A lysine stood out from the helical face of the flagellar basal body rod protein FlgB, offering a binder both a charged tip and a long hydrocarbon stem. Around it lay leucines and alanines, interspersed with other charged residues.

Target sequence: MLEDVSIDALQAALRGLSQRQQAVGDNIANVNTPYFQARRVEFEGSLKNALGDGANPLTASPTVVWTDDSSGLNENNVDVNAETLIGIKTQLAYELALRATGDRFTLVRTAVKGV

Starting minibinder, 64 residues: SSDDLDDEYKESFEILRDILVNALDEFDEANDKLYEDGKISEETYEEEKAAAEEMKEKAELAVQ

The structures and binding effects described here were all predicted, not measured.

That lysine, target K89, initially met D6 and F13 on the binder's first helix. Farther along, binder L16, I19 and L20 rested against target leucines, while M55, K58 and A62 on the second helix covered the area around target L92 and L96. Each variant was made from the best design so far, called the template.

## Variant 1: S1→N

With S1→N, the binder scored about level with the starting design, which remained the template. Neither serine nor asparagine held a steady target contact at the amino terminus. A hydrogen bond appeared between binder S12 and target E44, without evident benefit.

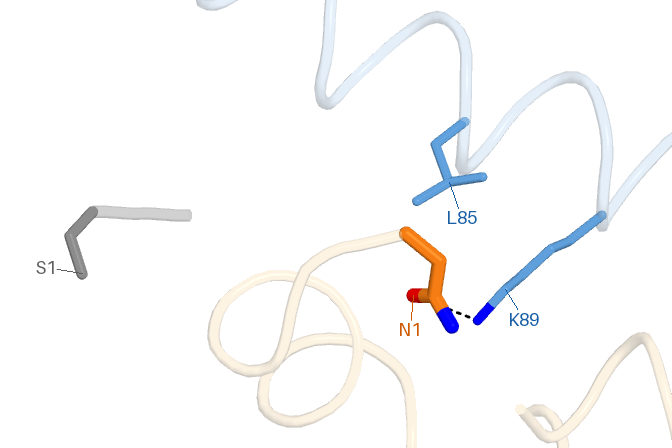
S1→N, with the old side chain in gray overlaid on the new pose, the new one in orange, and target L85 and K89 in blue. The close-ups each come from a single predicted structure, whose polar contacts are dashed; the text follows the consensus of the predictions, so the two can differ.

## Variant 2: D6→L

D6→L improved the modelled interface and became part of the template. The aspartate, early in the first helix, had formed a salt bridge with target K89; leucine instead lay against target A82 and I86. Covering this nonpolar patch was probably worth more than the charge pair. Target K89 also gained a hydrogen bond to the backbone of binder A62.

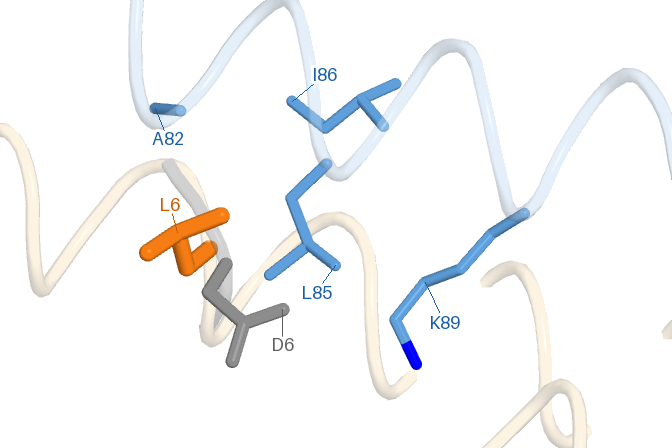
D6→L with target A82, L85, I86 and K89.

## Variant 3: F13→D, A23→K, E54→Q, A59→V

Together, F13→D, A23→K, E54→Q and A59→V scored far below the template and were dropped. Binder F13 had contacted target K89 and T90, A23 had met target L10, E54 had paired with target R99, and A59 had grazed target L96. The variant could not be placed reliably, so its contacts were unknown. Putting charges at two nonpolar contacts was one plausible cause.

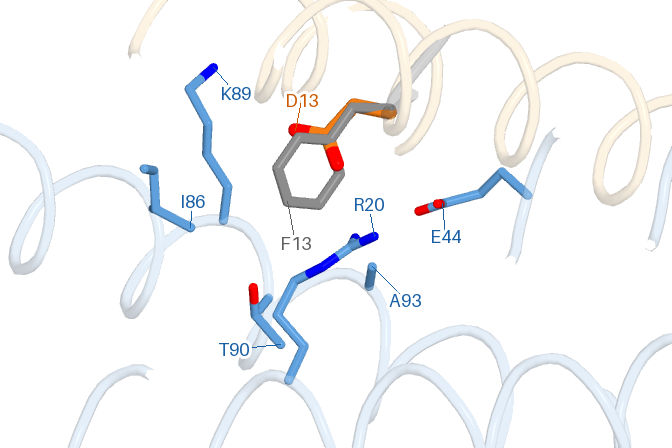
F13→D, overlaid on the template's pose, with target I86, K89, T90 and A93.

## Variant 4: F13→D

On its own, F13→D was predicted to bind worse, and the template stayed. Aspartate formed a salt bridge with target K89, which apparently could not replace the ring's contact with target K89 and T90. The decline was smaller than in variant 3, suggesting that the other mutations there had added harm.

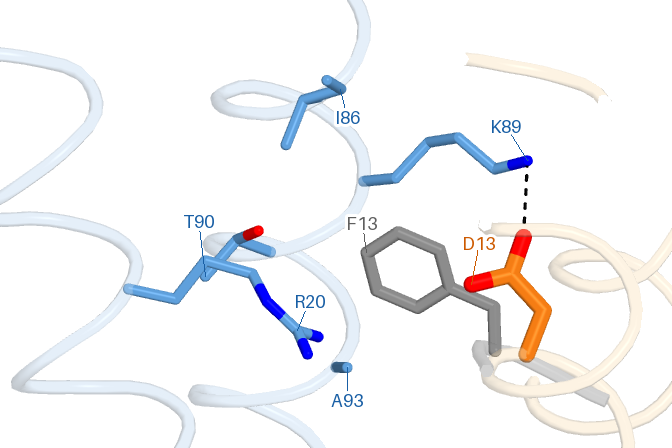
F13→D with target R20, I86, K89, T90 and A93.

## Variant 5: A62→L

A62→L scored far above the template and replaced it. Near the end of the second helix, alanine had touched target L92 and made a backbone hydrogen bond to target K89. Leucine kept both and also pressed against target K89 and A93, probably filling space that a methyl group left open. Elsewhere, binder L16 gained contacts with target F43 and E44, and binder S12 hydrogen-bonded to that glutamate.

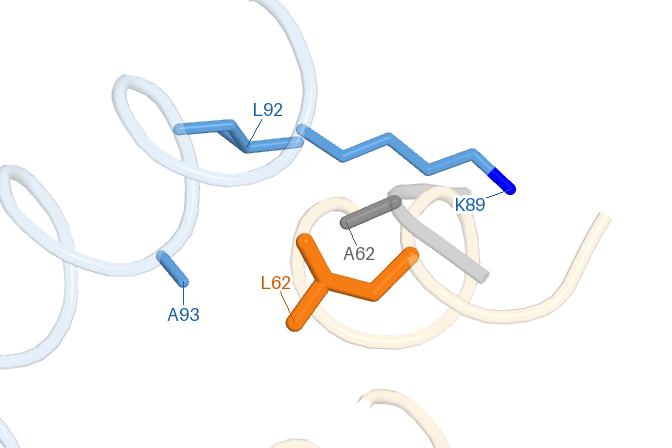
A62→L with target K89, L92 and A93.

## Variant 6: L16→G

The modelled interface deteriorated sharply with L16→G, which was discarded. From the first helix, leucine had reached target L17, F43 and E44; glycine held no lasting contact. The binder shifted, its S12 losing the hydrogen bond to target E44 and its M55 leaving target A100. The leucine probably served as an anchor, and glycine may also have loosened the helix.

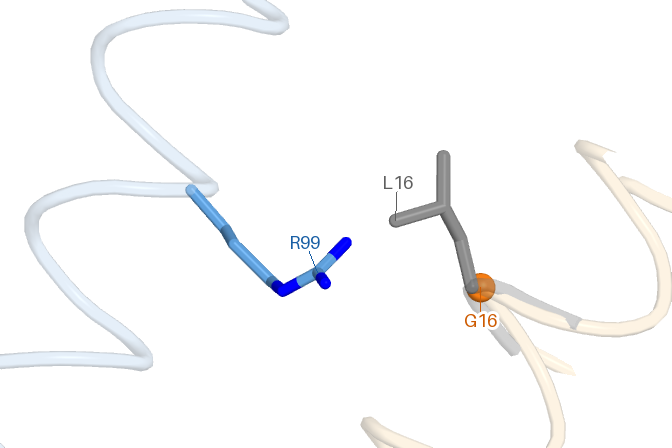
L16→G, with the old binder overlaid on the new pose, and target R99.

## Variant 7: S2→T, L5→F, F13→M, E26→F

The combination of S2→T, L5→F, F13→M and E26→F was predicted to bind far worse and was not kept. Binder position 2 stayed free, while F5 newly reached target R40 and I86. Methionine at 13 retained target K89 but lost T90, and binder F26 traded a hydrogen bond with target S6 for contact with target E3. Binder Y9 and L16 also lost target R40 and L17, respectively. New contacts elsewhere evidently did not compensate, though no single mutation could be blamed.

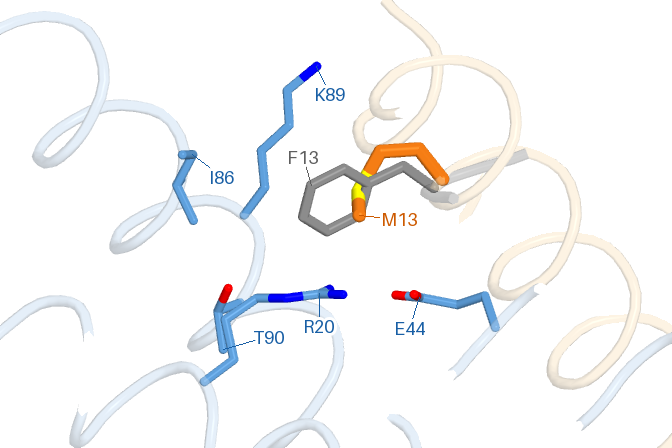
F13→M with target R20, E44, I86, K89 and T90.

## Variant 8: S12→E, A23→F, F27→Y, K56→Y

S12→E, A23→F, F27→Y and K56→Y left predicted binding about the same, so the template stood. Binder E12 hydrogen-bonded to the target backbone from F43 to G45, but sat near the like charges of target E42 and E44. Binder F23 added target V5 to its L10 contact, Y27 kept target D103 and L107, and position 56 remained unengaged. Gains and losses may have cancelled.

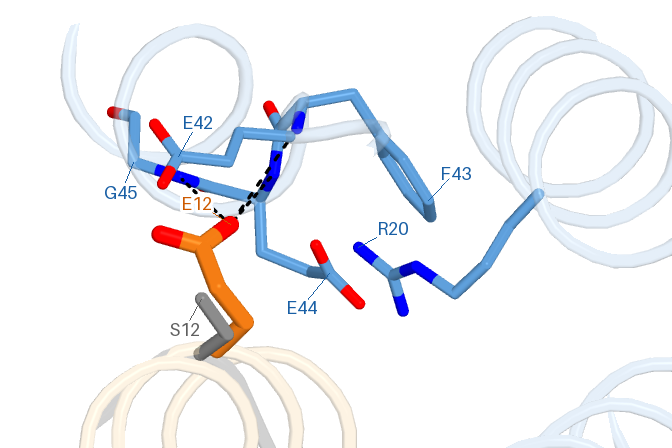
S12→E with target R20, E42, F43, E44 and G45.

## Variant 9: E8→D, K10→E, F13→E, T44→E

A binder carrying E8→D, K10→E, F13→E and T44→E scored below the template and was set aside. Its new residues at 8, 10 and 44 made no stable contacts. Glutamate at 13 touched target K89 and formed a salt bridge with it, but lost target T90. This echoed variant 4, although the added negative charge elsewhere could also have mattered.

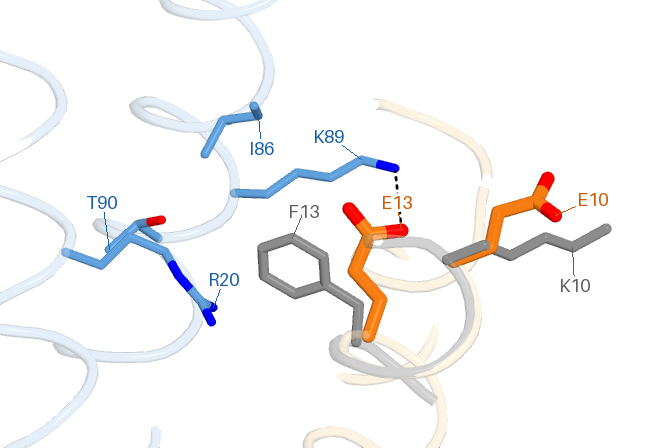
F13→E and K10→E with target R20, I86, K89 and T90.

## Variant 10: L5→I, L24→N, F27→I, E48→N

With L5→I, L24→N, F27→I and E48→N, the design was predicted to bind better, and all four were carried forward. Binder I5 reached target D79 and A82, where leucine had made no steady contact, and I27 added target A100 to D103 and L107. Asparagine at 48 removed a negative charge near target D103, while position 24 gave up only a glancing touch on target A100. Binder E26 also gained a salt bridge with target R104. Closer fit and less repulsion could both have helped, but the mutations were not tested separately.

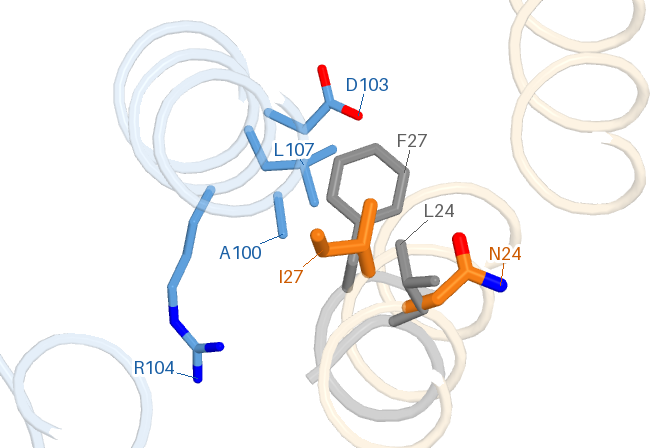
F27→I and L24→N with target A100, D103, R104 and L107.

## Variant 11: F13→I

F13→I made the modelled interface deteriorate and was rejected. In this template the ring spanned target I86 and K89, whereas isoleucine reached only the lysine. Binder I5 and L6 lost target D79 and I86, respectively, and binder E8 lost its salt bridge with target R40. Being hydrophobic was apparently not enough here; the ring's reach and flat shape seemed to matter.

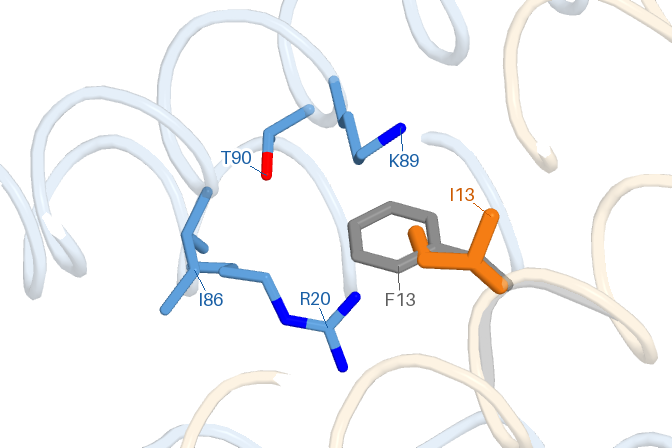
F13→I with target R20, I86, K89 and T90.

## Variant 12: F13→E, L16→F, I19→V, Q64→W

F13→E, L16→F, I19→V and Q64→W together scored far below the template, which was retained. Binder E13 paired with target K89 but lost I86. The bulkier F16 kept target L17 while exchanging F43 and E44 for A13, A93 and A97, and the shorter V19 left target L47 and L51 for A9. At the binder's end, W64 lost a backbone hydrogen bond to target K89. Disturbing several neighboring contacts at once may have explained the large drop.

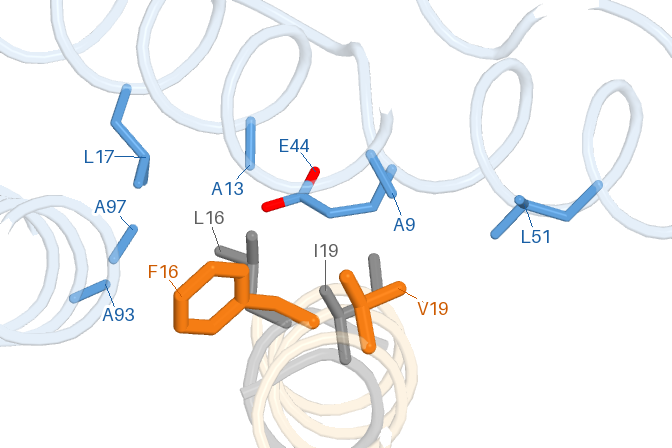
L16→F and I19→V with target A9, A13, L17, L51, A93 and A97.

## Variant 13: E54→F

Predicted binding was essentially unchanged by E54→F, which was not adopted. The glutamate on the second helix had formed a salt bridge with target R99, and phenylalanine found no steady partner. Binder K58 also ceased to sit near that arginine, so reduced repulsion may have offset the loss.

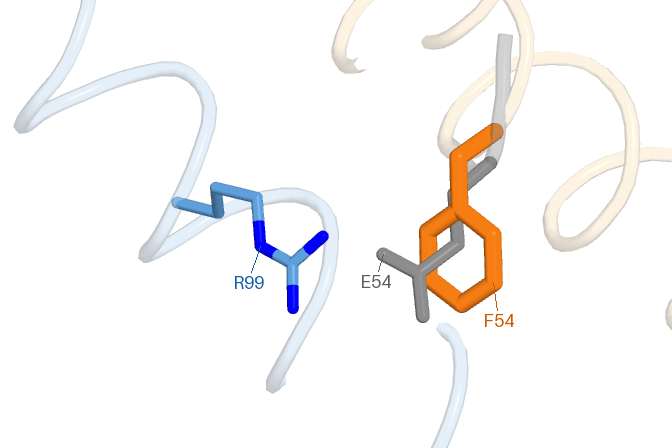
E54→F with target R99.

## Variant 14: L34→Y

L34→Y scored on a par with the template and did not replace it. Late in the first helix, leucine had contacted target T110 and A111; tyrosine met L107 and A111. Contacts appeared nearby, including binder N31 with target L107, but binder E26 lost its bridge to target R104, and I27 left target D103 and L107. The larger ring seemed merely to redistribute contacts.

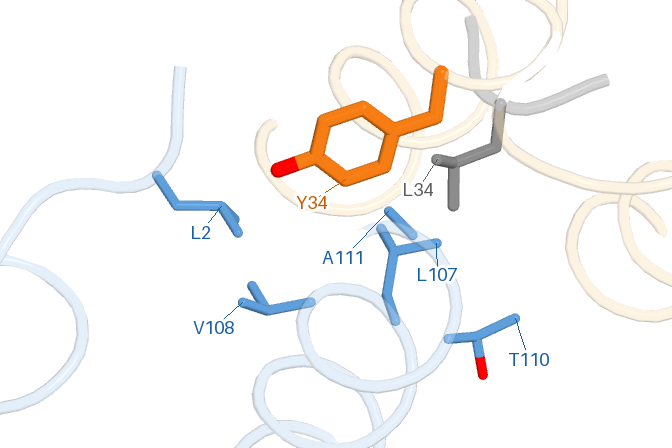
L34→Y with target L2, L107, V108, T110 and A111.

## Variant 15: S1→D, S12→E, F13→L, L61→E

The modelled interface deteriorated under S1→D, S12→E, F13→L and L61→E, so none was kept. Binder position 1 lost a faint touch on target D79, and E12 again combined hydrogen bonds to the target backbone with proximity to target E42 and E44. Leucine at 13 lost target I86, as isoleucine had. Binder E61 exchanged contact with target L92 for a backbone hydrogen bond to K89. Reduced nonpolar contact was a plausible shared cause.

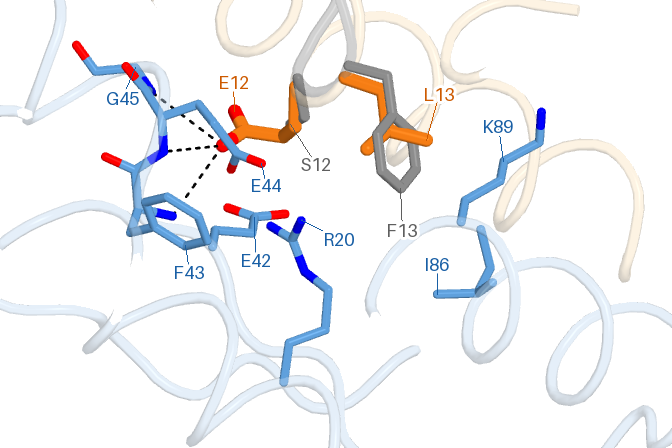
S12→E and F13→L with target E42, F43, E44, G45, I86 and K89.

## Variant 16: I40→V

I40→V made no appreciable difference to predicted binding, and the template stayed. From the loop between the binder's helices, both side chains only brushed target T110, so the missing methyl group probably had contributed little.

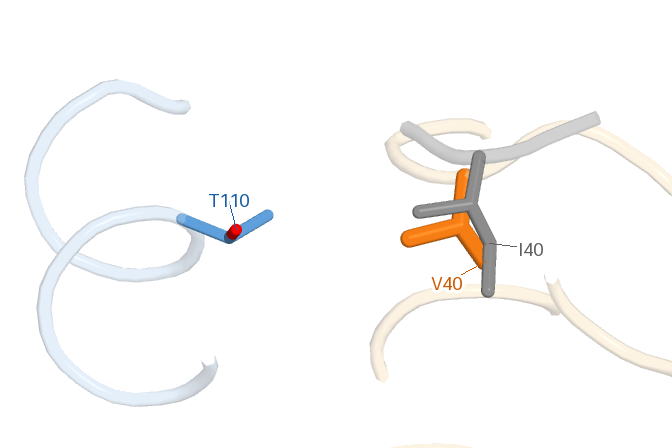
I40→V with target T110.

## What the target wants from a binder

The best design was variant 10, predicted to bind far better than the start. It carried L5→I, D6→L, L24→N, F27→I, E48→N and A62→L.

Final sequence: SSDDILDEYKESFEILRDILVNANDEIDEANDKLYEDGKISEETYEENKAAAEEMKEKAELLVQ

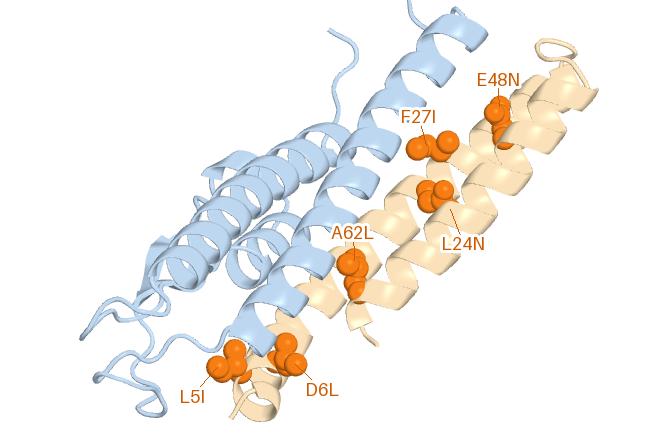
The final complex, with the target pale blue, the binder pale orange, and side chains that differ from the start as orange spheres.

The predictions favored nonpolar contact around target K89. The clearest support was for leucine at binder position 62, against target K89, L92 and A93, and leucine at 6, beside target I86. They also favored keeping phenylalanine at 13 and leucine at 16, the latter spanning target L17, F43 and E44. Binder Y9, I19, L20, M55 and L61 extended this surface, though none was tested alone. Isoleucines at 5 and 27 and asparagines at 24 and 48 were favored only as a group.

The predictions disfavored removing the side chain at binder position 16 or giving up the ring at 13, where every variant with an acidic or aliphatic replacement scored lower. Salt bridges to target K89 from positions 6 and 13 appeared to be poor substitutes for well-fitted hydrophobic side chains, while the single mutations at binder positions 1, 34, 40 and 54 offered no predicted gain.